The target is a bacterial phosphoesterase with this sequence: MLQQAQREKRRPFRKQPSFLNQNKEGVVRKRVLIGVISDTHDNRDKSRKAVEIFNQKGVDLVLHAGDFISPFNCKDFSPLKAKFIGVFGNNDGDQIALKEKFAPIGKIFSEAHRFEYLGKRFILMHQPILVEPLARSREFDVIVYGHTHSVDLRRIEGTLLLNPGECGGWLHGRSTVAVLNLETMEVEILDI

The starting minibinder is: MSLYAYLERKERLKKLRKDLEKEYKKQRKELKELYKSLKEQYANASKADKKKYKKLMDEVKQELKAMKSAQKTYMILKANPP

Folding the sequences together gives this model.
Amino acid sequence: MLQQAQREKRRPFRKQPSFLNQNKEGVVRKRVLIGVISDTHDNRDKSRKAVEIFNQKGVDLVLHAGDFISPFNCKDFSPLKAKFIGVFGNNDGDQIALKEKFAPIGKIFSEAHRFEYLGKRFILMHQPILVEPLARSREFDVIVYGHTHSVDLRRIEGTLLLNPGECGGWLHGRSTVAVLNLETMEVEILDI
Amino acid sequence: MSLYAYLERKERLKKLRKDLEKEYKKQRKELKELYKSLKEQYANASKADKKKYKKLMDEVKQELKAMKSAQKTYMILKANPP
Repeated sequence: MLQQAQREKRRPFRKQPSFLNQNKEGVVRKRVLIGVISDTHDNRDKSRKAVEIFNQKGVDLVLHAGDFISPFNCKDFSPLKAKFIGVFGNNDGDQIALKEKFAPIGKIFSEAHRFEYLGKRFILMHQPILVEPLARSREFDVIVYGHTHSVDLRRIEGTLLLNPGECGGWLHGRSTVAVLNLETMEVEILDI
Repeated sequence: MSLYAYLERKERLKKLRKDLEKEYKKQRKELKELYKSLKEQYANASKADKKKYKKLMDEVKQELKAMKSAQKTYMILKANPP
């Protein structure tokens, strides 16, 4: 389990045309976008950049898969317009202070967190424990995890398994986040 | 949900539980054996290499701890069938 060799050829992100077909009312169909970020590791610049990108894209919800590390990381997320759900990682030592500082932004859970959002079933975790049996269970539409600092984008029996990579960039020199289009279930990995 | 869909999901969750337990035991055993092997390498290592083996041992301990926590979380799926 300390060794992960995972490669998945990401399908090209497909933009569906806007179905703007309104004359007098100007009805605009809004894409539902989920921002996915992990392993910020106190990188303030990269955390701020990620928040700017998520706000610019109009992301509706951000998922943080853990390893913030310090409560001060909350300041970098304070301009976030989206809703926020996080989980703690193995390096998050001051979880009480993290929860308190992040309270105006959203909630951080201490265990893998199951939730539903707009009809899709999610589980958010840090360490990818037994994710392949969970994916095969068909109890989830999306499994989000972090910890490995490596991008993972796989589809297993109809379940999307997603690691956005490390935002902090300290370990591999590459900082990434992901944006999930909930209508198409396509994922864009963004270098930041 | 229909009675048929409920019973079918119940059977799938029963299979998930069995698959999770089997895989948990297998992976935990493999990590425990890896820890034992790393402990022997640490004991026999030069001073220069001891830090490397200590770090690897700590990583395996963290993974074992995470597996125990995840087992608790995933057993909630078993106890909450809808």

Every structure here is a prediction, and every binding outcome is inferred from those structures rather than measured.

The first variant, L16Y, is a better predicted binder than the starting design. On the binder's first helix, Leu16 rests only against target Ser137, whereas tyrosine also reaches Pro133 and Leu134. Covering these nonpolar side chains may outweigh the hydrogen bonds that the second helix loses to target Glu111 and the Ile129 backbone. Binder Arg12 and Asp19 also gain contacts nearby. This variant becomes the current lead.

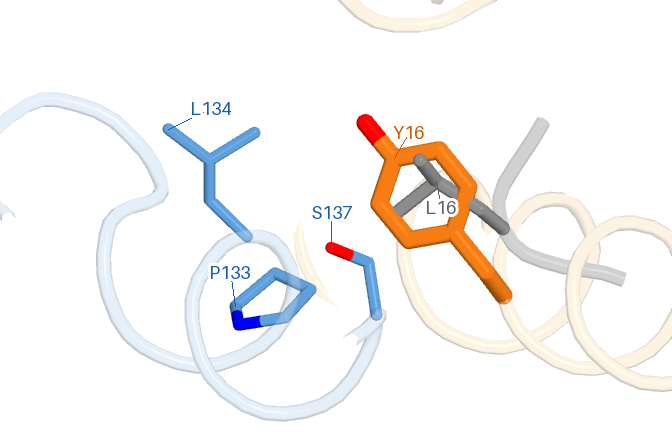
L16Y beside target Pro133, Leu134 and Ser137, with the old side chain in gray, the new one in orange and target residues in blue. Dashes in these pictures mark polar contacts in a single prediction; the text counts only contacts that most of the models share.

With M67L/Q71Y on the second helix, the modelled interface improves. Binder Met67 lies against target Ile129 and Leu130, while leucine keeps only Leu130, and Tyr71 meets that residue more lightly than glutamine does. Binder Tyr74 gains target Ala112, but binder Tyr24 loses target Leu130. These contacts do not readily explain the gain, and both mutations are carried forward.

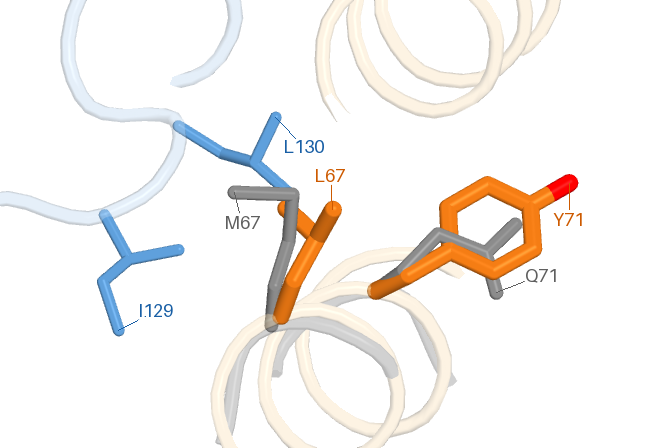
M67L/Q71Y with target Ile129 and Leu130.

K78F, in the loop after the second helix, makes predicted binding weaker. Binder Lys78 has no consistent partner in the current lead, and phenylalanine reaches target Leu134 and Ser137. Binder Tyr16 already covers that surface, so the extra ring may disturb the fit. Binder Asp19 and Tyr74 do lose their respective contacts with target Pro133 and Ala112, although others form. Lysine stays.

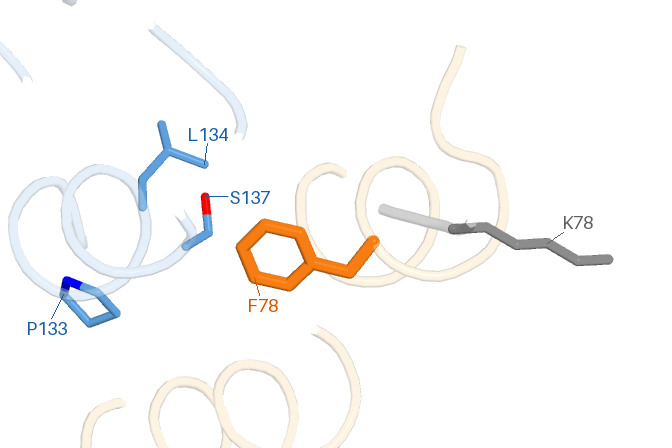
K78F near target Pro133, Leu134 and Ser137, with the earlier binder overlaid on the new pose.

L13Y/Q27W/Y71L underperforms the current lead in silico by a wide margin and is set aside. Before the change, binder Leu13 leans on target Glu139, while binder Gln27 and Tyr71 graze target Leu130. The variant cannot be placed reliably on the target, so there are no new contacts to interpret. Crowding by the larger rings on the first helix is plausible, but no single mutation can be blamed.

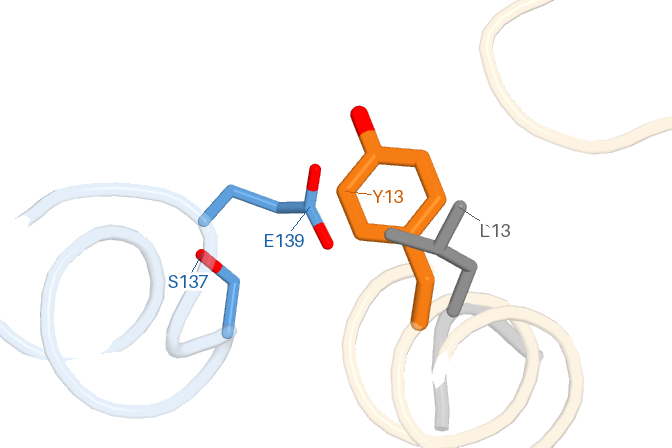
L13Y near target Ser137 and Glu139, with the variant superimposed on the earlier design's pose.

For L13M/Y16L/L77M, predicted binding is improved. Binder Met13 keeps leucine's contact with target Glu139, and Met77 in the binder's loop stays on target Phe140 while exchanging Glu139 for Arg114. Flexible methionine may fit well along the carbon stems of these charged residues, though the mutations are not tested separately. The restored binder Leu16 now spans target Pro133, Leu134 and Ser137, so covering that patch does not require a ring. This variant takes over as the current lead.

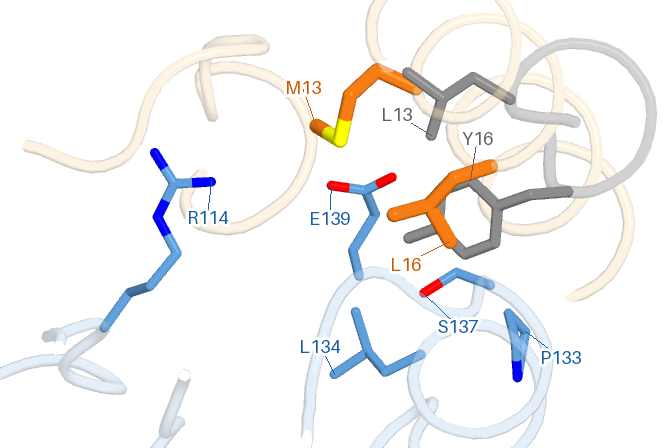
Y16L and L13M with target Arg114, Pro133, Leu134, Ser137 and Glu139.

A66F/L67S/K78W is a much poorer predicted binder. Binder Phe66 presses against target Gln127 and Ile129, which alanine only skims, and binder position 78 trades a backbone hydrogen bond with target Arg114 for contact with Glu139 and Phe140. Meanwhile, small, polar Ser67 gives up the binder's leucine contact with target Leu130, and binder Tyr71 loses its hold there too. Uncovering that hydrophobic residue may cost more than the new rings supply. None of these mutations is kept.

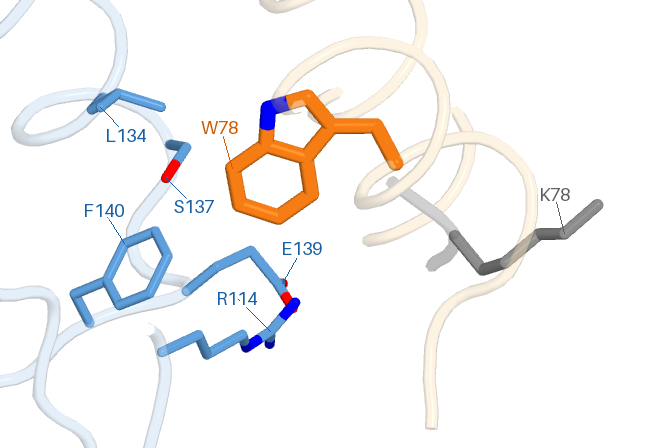
K78W among target Arg114, Leu134, Glu139 and Phe140, with the earlier binder overlaid on the new pose.

E63Q/P82F leaves predicted binding essentially unchanged. Neither glutamate nor glutamine at position 63 of the second helix engages the target consistently. At the binder's C-terminus, Pro82 only brushes target Arg114, and phenylalanine finds no lasting partner. Little is gained or lost at the interface, and the current lead stands.

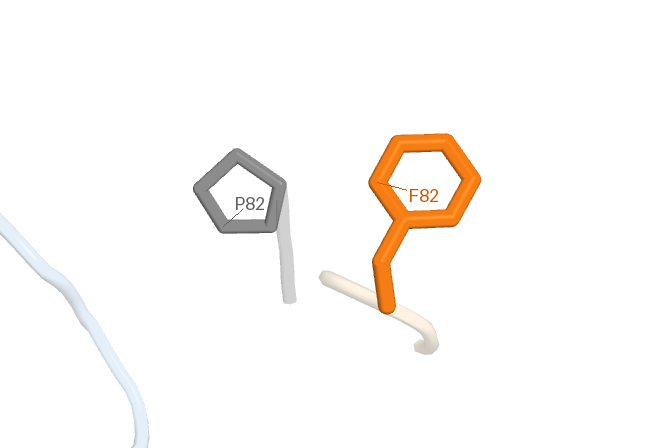
P82F with the earlier binder overlaid on the new pose and no target residue near enough to draw.

With R12H/S69H/Y74I, the modelled interface deteriorates sharply, and no dependable binding pose emerges. In the current lead, binder Arg12 forms a salt bridge with target Glu139, and binder Ser69 lightly touches target Glu111. Binder Tyr74 nestles among target Ala112, Ile123, Leu130 and Leu134 and has regained its hydrogen bond to the Ile129 backbone. Isoleucine lacks both ring and hydroxyl, while histidine is shorter than arginine and mostly neutral. Either loss could matter, as could added bulk at position 69, and the variant is dropped.

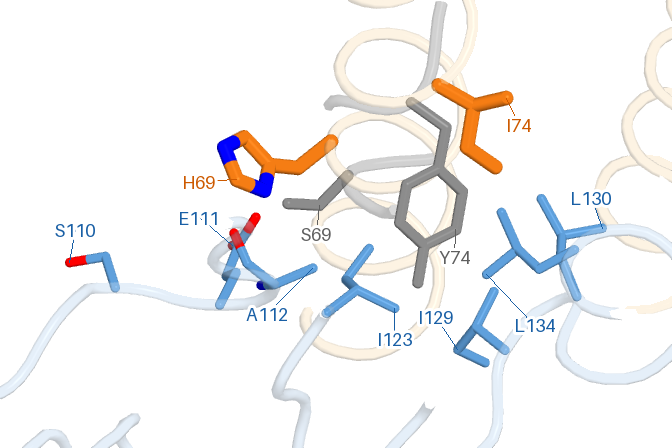
Y74I and S69H with target Glu111, Ala112, Ile123, Ile129, Leu130 and Leu134.

E21K performs about as well as the current lead in silico. Position 21 is on the binder's first helix, but neither side chain makes sustained contact with the target, which probably explains why even a charge reversal is tolerated. Glutamate is retained.

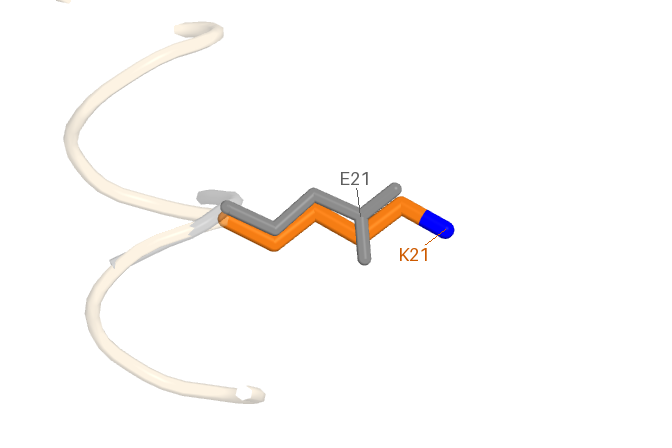
E21K, with no target residue close enough to be shown.

Predicted binding is reduced by R12K. Binder Arg12 both lies along target Glu139 and forms a salt bridge with it, whereas lysine makes only glancing contact. Binder Tyr74 also loses target Ala112. Because this lone mutation preserves the positive charge, it suggests that charge is not enough: arginine's reach and its broad, hydrogen-bonding guanidinium group probably help it engage the carboxylate. The current lead keeps arginine.

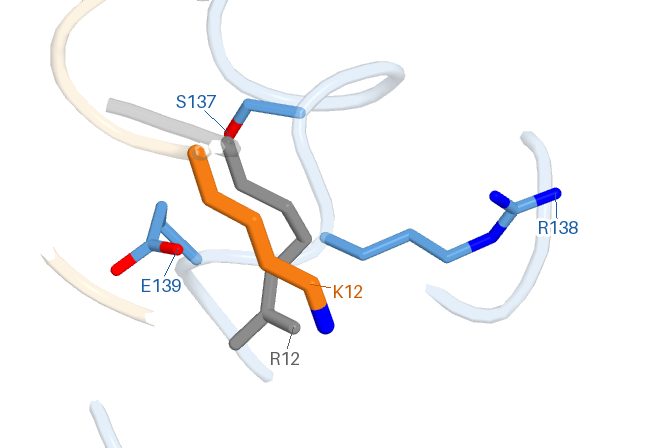
R12K beside target Ser137, Arg138 and Glu139.

R12W/M13H/S69N gives far weaker predicted binding and is not carried forward. Binder Trp12 settles against target Arg138 instead of pairing with Glu139, and binder Arg9 loses its salt bridge to that glutamate too. Binder His13 replaces methionine's packing there with a hydrogen bond, which may be too little compensation. Binder Asn69, like serine, hardly reaches target Glu111, while binder Met77 shifts off target Phe140 toward Ala112 and Ile123.

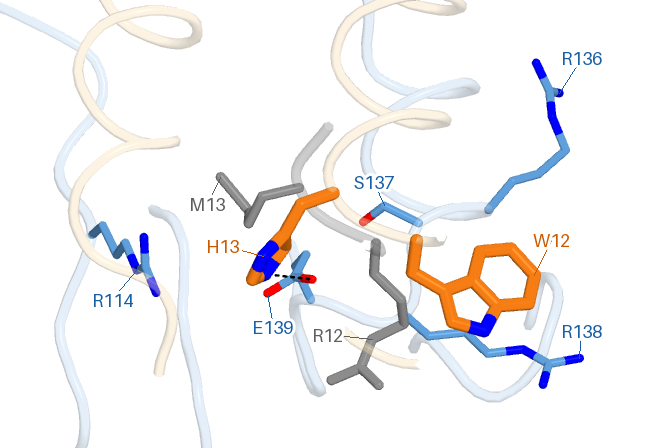
R12W and M13H with target Arg114, Arg136, Ser137, Arg138 and Glu139.

After Q27R, the modelled interface is about as good as before. Gln27 on the binder's first helix sits at the fringe of target Leu130, and arginine makes no stable contact. Binder Glu23 loses target Leu130 and binder Tyr74 loses target Ala112, so these particular contacts appear dispensable. The current lead remains in place.

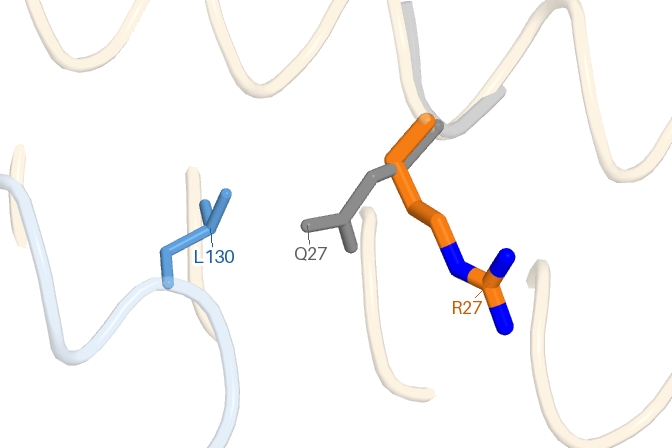
Q27R near target Leu130.

R9N/L16F/N80W is neither a better nor a poorer predicted binder. Binder Trp80 replaces a backbone hydrogen bond to target Arg114 with broad contact across Arg114, Phe115, Glu116, Arg121 and Glu139, and binder Phe16 covers the same patch as leucine. Binder Asn9 gives up the salt bridge to target Glu139, but also removes a positive charge from beside target Arg114. Gains and losses may cancel, and the variant is not adopted.

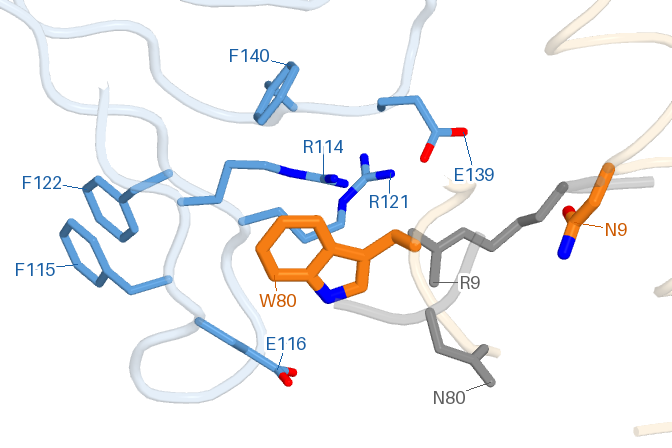
N80W and R9N with target Arg114, Phe115, Glu116, Arg121 and Glu139.

With R12Q/E63P, predicted binding is greatly reduced, and the binder's placement becomes uncertain. Neutral glutamine cannot reproduce the salt bridge from binder Arg12 to target Glu139. Binder Glu63 has no regular target partner, but proline lacks the backbone NH that a helix uses for hydrogen bonding and could distort the second helix. The two effects cannot be separated, and neither mutation is kept.

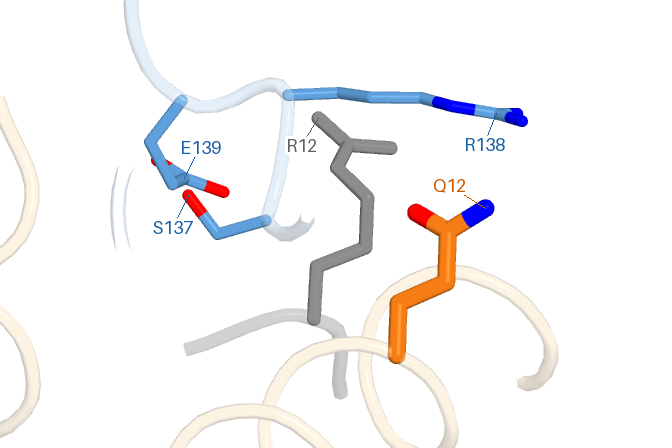
R12Q near target Ser137, Arg138 and Glu139.

R12N/T73K roughly matches the current lead in silico, without replacing it. Binder Asn12 loses the salt bridge but still touches target Glu139 and hydrogen-bonds to it. On the second helix, Lys73 turns threonine's hydrogen bond with target Glu111 into a salt bridge, while binder Tyr74 loses its bond to the target Ile129 backbone. Asparagine may be an adequate substitute, or the new ion pair may offset the lost one.

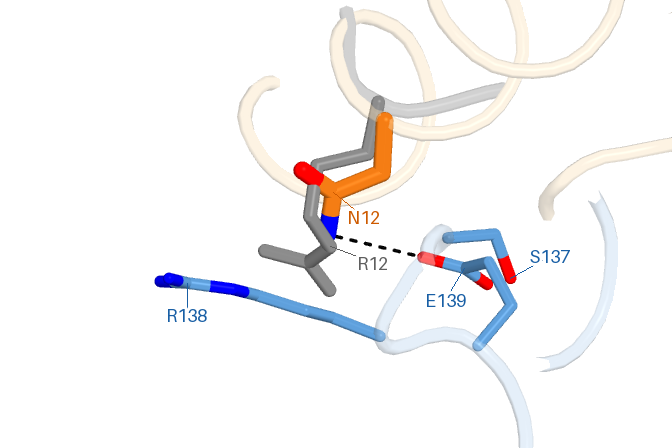
R12N alongside target Ser137, Arg138 and Glu139.

L20M is a far poorer predicted binder. Leu20 on the binder's first helix sits against target Leu130 and Pro133, and with methionine the model finds no convincing arrangement of the complex. Both side chains are hydrophobic and similar in size, so the likely difference is shape: branched leucine may fit where a longer, more flexible chain does not. Leucine stays.

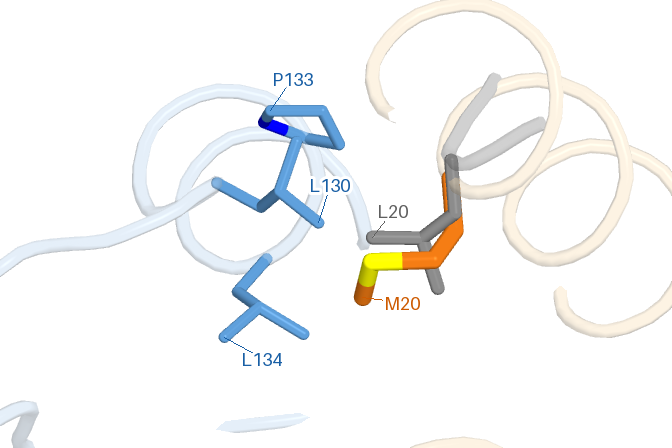
L20M near target Leu130, Pro133 and Leu134, with the variant superimposed on the earlier design's pose.

The best design overall is the one produced by L13M/Y16L/L77M, which differs from the start by L13M/M67L/Q71Y/L77M. It is a far better predicted binder than the starting design, and its interface is modelled with confidence.

Its sequence is: MSLYAYLERKERMKKLRKDLEKEYKKQRKELKELYKSLKEQYANASKADKKKYKKLMDEVKQELKALKSAYKTYMIMKANPP

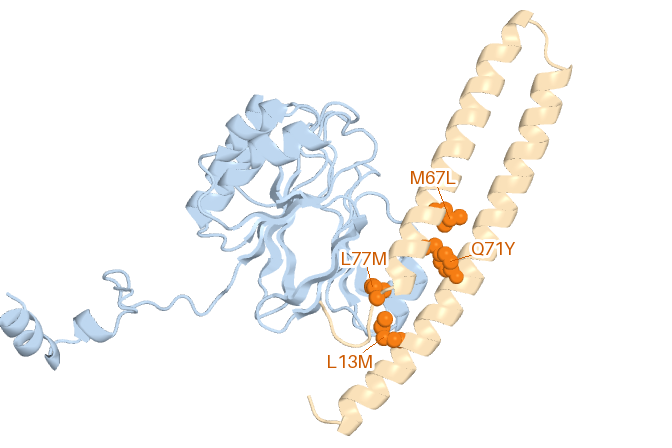
The whole final complex, with the target in pale blue, the binder in pale orange and side chains that differ from the start as orange spheres.

The predictions favor a binder that closely covers the target's hydrophobic patch of Ile129, Leu130, Pro133 and Leu134. On the binder, this means leucine at 20, where the evidence is most direct, and a hydrophobic side chain at 16, where leucine and aromatic rings both fit. Binder Leu67 and Tyr71 are favored as a pair, alongside Ala70 and a Tyr74 that offers both a ring and a hydroxyl. Methionines at binder positions 13 and 77, supported only in combination, extend the contact to target Glu139, Arg114 and Phe140.

Around that patch, the models favor a polar partner for target Glu139, with arginine preferred over lysine at binder position 12, and they accommodate threonine or lysine at 73 facing target Glu111. They argue against methionine at binder position 20 and aromatic residues at 78. Less certainly, because the mutations come in groups, they also disfavor rings at 12 and 13, serine at 67, losing Tyr74 and placing proline in the second helix. Changes at the binder's peripheral positions 21 and 82 bring no predicted benefit.